# Nanobody edits against a Marinilabiliaceae phosphatase domain protein

The target was the phosphotyrosine protein phosphatase I domain-containing protein from Marinilabiliaceae.

Target sequence: MKKILVFSNKNSARSQMLQGWLSYYLKDKAEVMSAGNHVEPINMLAQKAMMESVIDINKYTSKNISEYNHVFFDYLIIVDHTKTDDIILNHEPAEIISHPFENPGLAEGTDMEKLRSYREICNDIEDYAMEFAMKHFNLFQ

Starting nanobody, numbered sequentially rather than by an antibody scheme: QLQLVESGGGLVQAGGSMRLSCAASRNIYNFIMGWHRQAPGKQRELVAKIARAYPEYADSVKGRFTISRDNTKNTVYLQMNSLKVEDTAVYYCAAYDFREDALYWGQGTQVTVSS

The predicted pose of the binder on its target:
Amino acid sequence: MKKILVFSNKNSARSQMLQGWLSYYLKDKAEVMSAGNHVEPINMLAQKAMMESVIDINKYTSKNISEYNHVFFDYLIIVDHTKTDDIILNHEPAEIISHPFENPGLAEGTDMEKLRSYREICNDIEDYAMEFAMKHFNLFQ
Amino acid sequence: QLQLVESGGGLVQAGGSMRLSCAASRNIYNFIMGWHRQAPGKQRELVAKIARAYPEYADSVKGRFTISRDNTKNTVYLQMNSLKVEDTAVYYCAAYDFREDALYWGQGTQVTVSS
Repeated sequence: MKKILVFSNKNSARSQMLQGWLSYYLKDKAEVMSAGNHVEPINMLAQKAMMESVIDINKYTSKNISEYNHVFFDYLIIVDHTKTDDIILNHEPAEIISHPFENPGLAEGTDMEKLRSYREICNDIEDYAMEFAMKHFNLFQ
Repeated sequence: QLQLVESGGGLVQAGGSMRLSCAASRNIYNFIMGWHRQAPGKQRELVAKIARAYPEYADSVKGRFTISRDNTKNTVYLQMNSLKVEDTAVYYCAAYDFREDALYWGQGTQVTVSS
């Protein structure tokens, strides 16, 4: 079973959403985790956007990368602009992928306008999760 | 149940072009869609597949074939250009459903490339 680590600095939105989508599409084909360097609680608008797609991440937690020091990952996916050198793991991942998404937390405006930014990024992340699953898990053979 | 019906096959001269269509019986937005082919006496092989807007191709057809989809018509296309005799095969539309972990096949359409 392949192990995937999804990384963003806060582990509060983008990495949580991609963890949710990859877990949905890959099911038992992979174990998907997420972590960050300076973690913050899971963003409520990210949870809401994911739940609108019927993906419940309410039980997910934000985790510091140090919780995974001893784990070997087949994939490290970096979804913000954090540099690889700033991500410290005892075991080099087999493949490191940088795929930054826009930060939905930078949106201004009403609560509805902010939620719209989270929805857009959530959709972009779903599209990427499908592409990743197709490309790396040899689906459709 | 998902049903797939191919059309557009036939006889074409080497160097020519042909477009295959695959009509699906329901919405295909959440499927990986694609095309396989089987030449006489050979095993079925992947030709092209597409997840949302992200296509992948077998090396033997890169630059000559293009897969696309129109979700509003529940249809997938294979545009085949610069056809070669070795492209002669039965072409099958296929769909993969992530949620059911199931693969669905069409009945196939014959493509014959004459020299």

Nothing was measured at the bench: all structures and effects on binding were computed predictions.

1. The first mutant had arginine in place of Tyr29 in the binder's CDR1, where tyrosine had only grazed target Asp127 and Met130. It ranked better than the start and became the best design so far. Arg29 formed salt bridges with target Glu126 and Asp127, suggesting that a long, positive side chain suited this acidic stretch of helix.

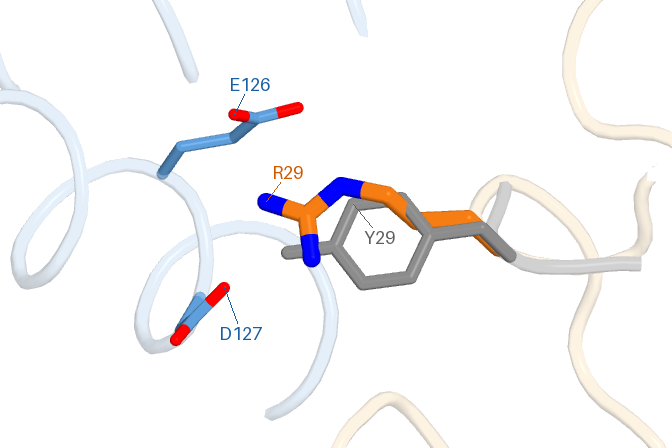
Arginine (orange) in place of binder Tyr29 (gray), with target Glu126 and Asp127 (blue). These views use one predicted model apiece and draw its polar contacts as dashes; some don't hold up in repeat predictions, and the text doesn't count them.

2. Tyrosine went in place of Phe98 in CDR3, whose ring had rested against target Tyr25, Met130 and Leu139. The predicted loss was large, and the edit was dropped. The mutant could not be placed reliably on the target. Burying a hydroxyl among these largely nonpolar neighbours may have been costly.

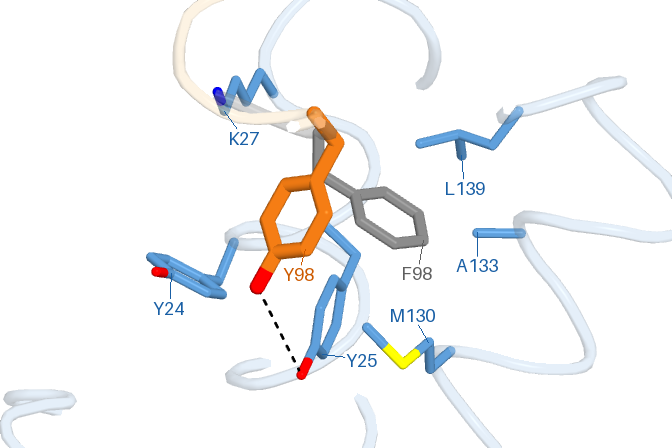
Tyrosine in place of binder Phe98, with target Tyr25, Met130, Ala133 and Leu139.

3. This mutant carried tyrosine in place of Arg99 in CDR3. The arginine had lain against target Tyr24 and Lys27 and hydrogen-bonded to both, although its charge sat close to the lysine's. The mutant ranked worse and was set aside. Tyr99 kept only the backbone hydrogen bond to Lys27, and binder Arg29 lost its salt bridge to target Asp127. Lost packing probably outweighed any relief from charge repulsion.

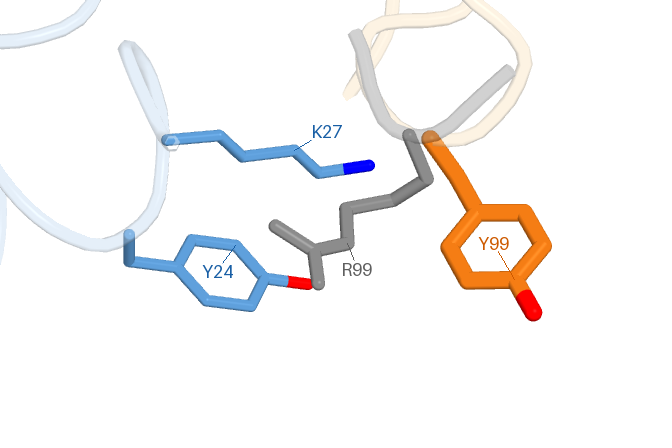
Tyrosine in place of binder Arg99, with target Tyr24 and Lys27.

4. The edit was phenylalanine in place of Asn30, a CDR1 residue in faint contact with target Tyr25, Glu126 and Met130. A predicted loss followed, so asparagine stayed. The new ring packed against target Trp21, Tyr24 and Tyr25, but the salt bridge from binder Arg29 to target Asp127 disappeared, as did some CDR2 packing. Accommodating the ring may have shifted its neighbours.

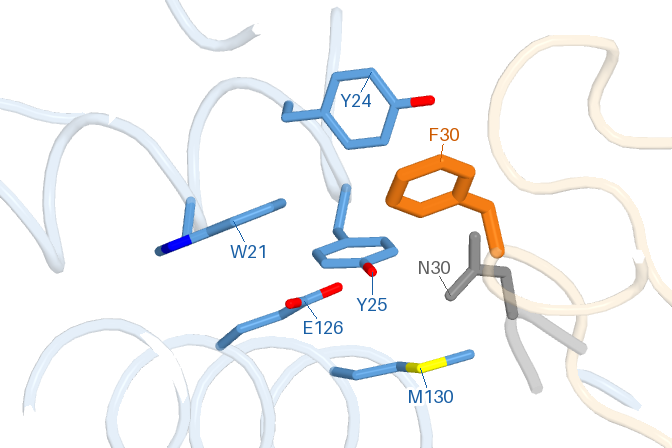
Phenylalanine in place of binder Asn30, with target Trp21, Tyr24 and Tyr25.

5. Glycine went in place of Arg52 in CDR2. The arginine had formed salt bridges with target Glu126 and Asp127, hydrogen-bonded to Tyr25 and leaned on Met130. This mutant ranked better and was carried forward. Gly52 only brushed target Asp127 and Met130, while binder Tyr54 traded target Met134 and Lys135 for Asp127 and Tyr128. With binder Arg29 already serving the acidic pair, a second arginine may have crowded the site, or glycine may have relaxed the loop.

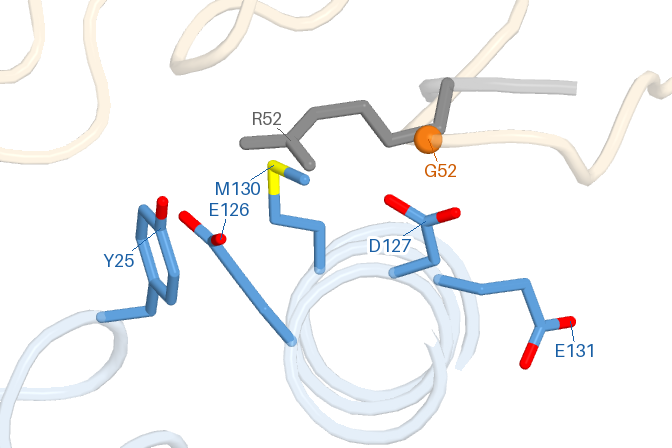
Glycine in place of binder Arg52, with target Tyr25, Glu126, Asp127 and Met130.

6. Next came serine in place of Tyr54 in CDR2. The tyrosine had contacted target His99, Asp127, Tyr128 and Glu131, with a hydrogen bond to the histidine. The result was a predicted gain, and Ser54 joined Arg29 and Gly52 in the best design so far. Serine touched only target Glu131, which gained a backbone hydrogen bond with binder Ala53 and no longer sat close to the like charge of binder Glu56. The smaller side chain probably let the loop settle more comfortably.

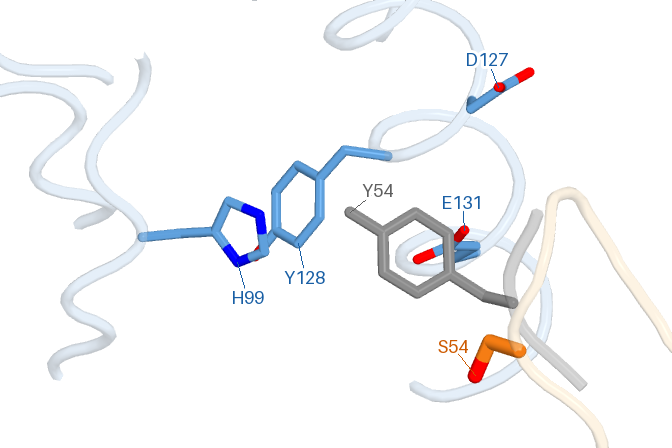
Serine in place of binder Tyr54, with target His99, Asp127, Tyr128 and Glu131.

7. This mutant had asparagine in place of binder Gly52, which by then lay just within reach of target Asp127 and Glu131. It ranked worse and was not kept. Asn52 packed against both and made a backbone hydrogen bond to Glu131, but binder Asp101 lost its salt bridge to target Lys27. The loop may have depended on glycine's small size or backbone freedom.

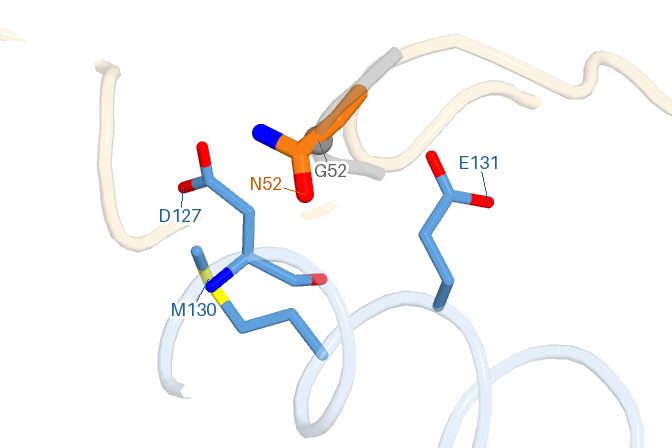
Asparagine in place of binder Gly52, with target Asp127, Met130 and Glu131.

8. Arginine was put in place of binder Phe98, which had nestled among target Tyr25, Met130, Ala133 and Leu139. The mutant ranked far worse and was discarded. No dependable bound arrangement emerged. A charged group was likely a poor match for this hydrophobic patch.

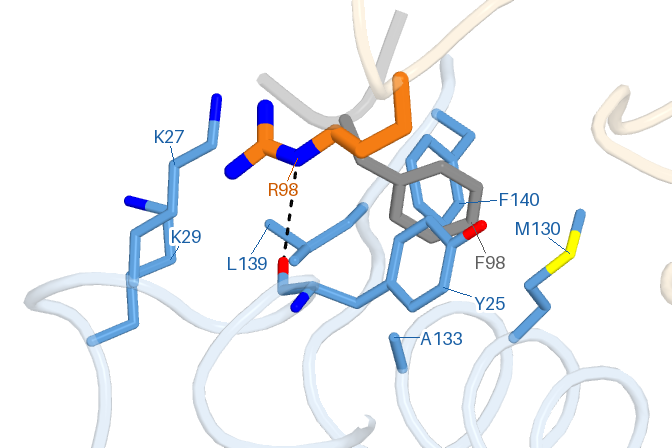
Arginine in place of binder Phe98, with target Tyr25, Met130, Ala133 and Leu139.

9. Arginine in place of binder Gly52 restored the starting residue where glycine had skimmed target Asp127 and Glu131. This brought a large predicted loss, and glycine remained. Arg52 regained its salt bridges to target Glu126 and Asp127, but binder Arg29 lost a hydrogen bond to the backbone of target Asn123, and binder Phe98 lost contact with target Ala133. As with asparagine, a side chain here seemed to unsettle the surrounding interface.

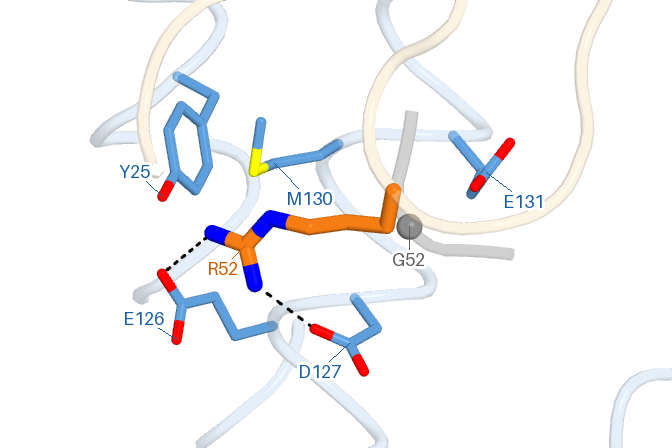
Arginine in place of binder Gly52, with target Glu126, Asp127, Met130 and Glu131.

10. The edit was serine in place of Glu56, a CDR2 residue that had lain against target Met134. The mutant ranked far worse and was dropped. Ser56 had no lasting target contact, and in the binder's framework His36 parted from target Gln141 and Leu46 from target Phe140. Serine was probably too short to reach Met134, which may have loosened the hold on the target's C-terminal tail.

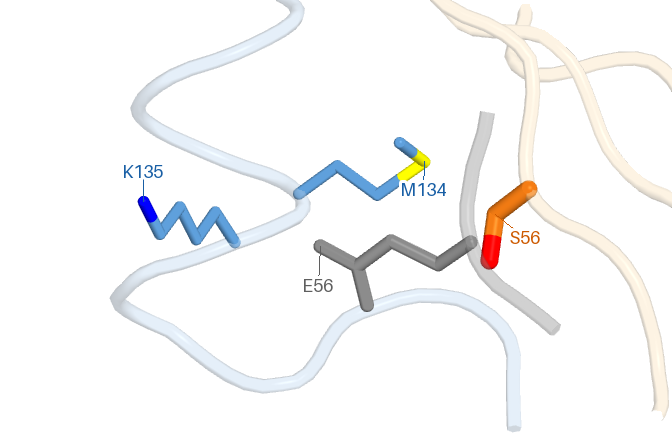
Serine in place of binder Glu56, with target Met134 and Lys135.

11. Tyrosine in place of binder Phe98 was tried again, now alongside Gly52 and Ser54. The phenylalanine had contacted target Tyr25, Met130, Ala133 and Leu139. Once more the predicted loss was large, and the edit was rejected. The binding arrangement was again uncertain, suggesting that the CDR2 edits had made the hydroxyl no easier to accommodate.

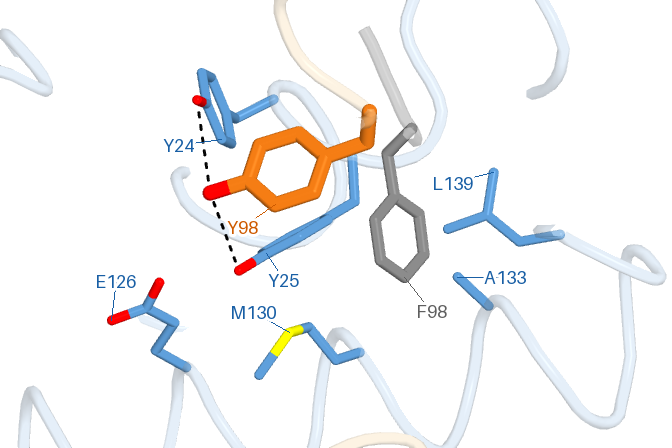
Tyrosine in place of binder Phe98, with target Tyr24, Tyr25, Met130, Ala133 and Leu139.

12. Methionine went in place of binder Arg99, which had packed against and hydrogen-bonded to target Tyr24 and Lys27. The ranking was essentially unchanged, and arginine was retained. Met99 lay against target Tyr24 and Tyr25 and kept the backbone hydrogen bond to Lys27. Taken with the tyrosine mutant at this position, this suggested that a flexible chain reaching Tyr24 mattered more than charge.

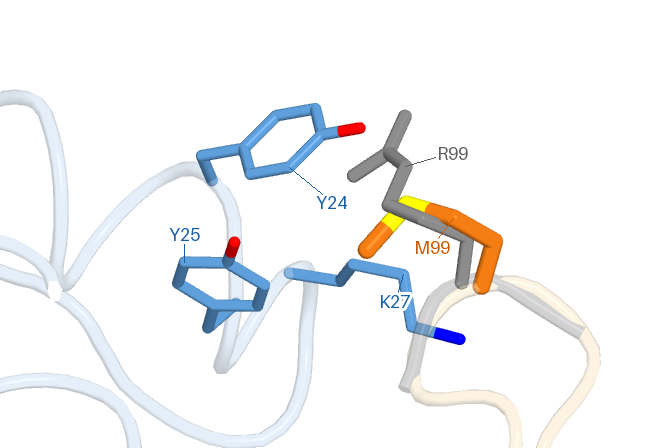
Methionine in place of binder Arg99, with target Tyr24, Tyr25 and Lys27.

13. This mutant carried glutamine in place of binder Glu56, whose contact had been with target Met134. It ranked worse, so glutamate stayed. Gln56 still rested on Met134, so the contacts did not explain the loss. Since serine had fared worse still, length and negative charge may both have contributed.

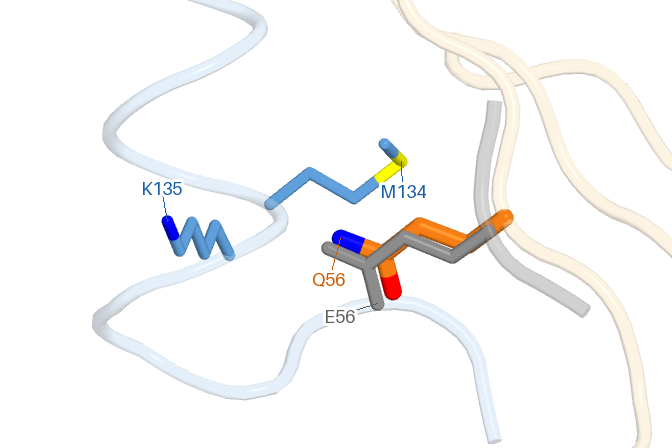
Glutamine in place of binder Glu56, with target Met134 and Lys135.

14. Glutamine went in place of Met33 in CDR1, which had made only glancing contact with target Phe140. There was no clear predicted gain or loss, and the best design so far stood. Gln33 was just as marginal to Phe140, which probably explained why the edit mattered little.

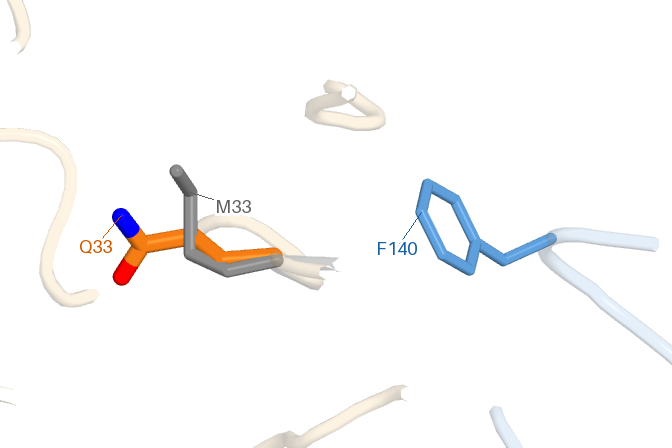
Glutamine in place of binder Met33, with target Phe140.

15. The edit was leucine in place of Gly34, a CDR1 residue lightly touching target Phe140. A large predicted loss ruled it out. The modelling gave no trustworthy complex, but leucine may have filled the space that the ring of Phe140 needed.

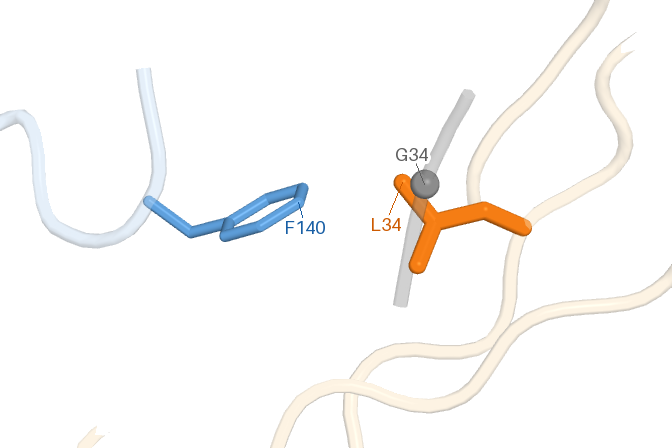
Leucine in place of binder Gly34, with target Phe140.

16. Aspartate was put in place of Ala51 in CDR2, which had sat against target Met130, Glu131 and Met134. The mutant ranked far worse and was not kept. Its position on the target could not be resolved. A negative charge between two methionines and beside a glutamate would likely have been both poorly solvated and repelled.

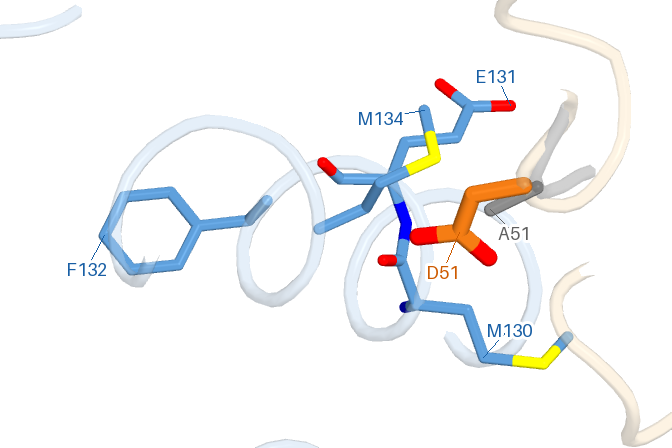
Aspartate in place of binder Ala51, overlaid on the earlier design's pose, with target Met130, Glu131, Phe132 and Met134.

The best design overall was mutant 6, with arginine in place of Tyr29, glycine in place of Arg52 and serine in place of Tyr54. It ranked far better than the start, and its interface was predicted with confidence.

Final sequence: QLQLVESGGGLVQAGGSMRLSCAASRNIRNFIMGWHRQAPGKQRELVAKIAGASPEYADSVKGRFTISRDNTKNTVYLQMNSLKVEDTAVYYCAAYDFREDALYWGQGTQVTVSS

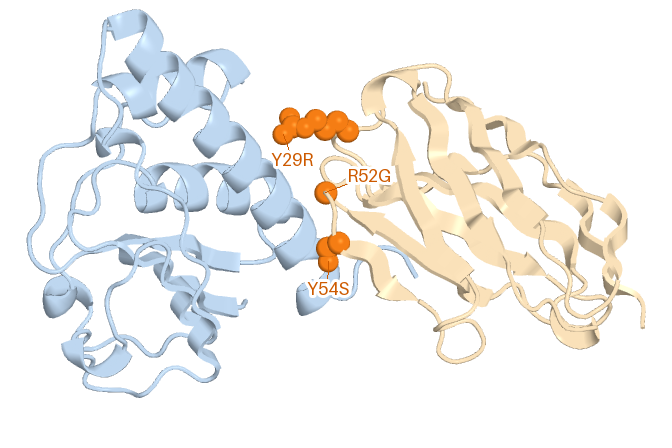
The whole final complex, with the target pale blue, the binder pale orange and side chains that differ from the start as orange spheres.

Against this target, the predictions favored a hydrophobic core with matched charges around it. Binder Phe98 sat among target Tyr25, Met130, Ala133 and Leu139, while binder Ile32, His36, Leu46, Lys49, Ala94, Tyr96 and Leu103 surrounded target Phe140, although no edit tested that group. Binder Arg29 paired with target Glu126 and Asp127, and the unedited binder Asp101 with target Lys27 and Lys29.

Elsewhere on the binder, the predictions favored small residues facing the target helix (Ala51, Gly52 and Ser54), glutamate at 56 against target Met134, and a long, flexible side chain at 99. They disfavored a hydroxyl or positive charge at 98, bulk at 34, an acid at 51, a shorter or neutral residue at 56, and the aromatic rings tried at 30 and 99. They also disfavored both side chains tried at 52, even though each touched more of the target than glycine did.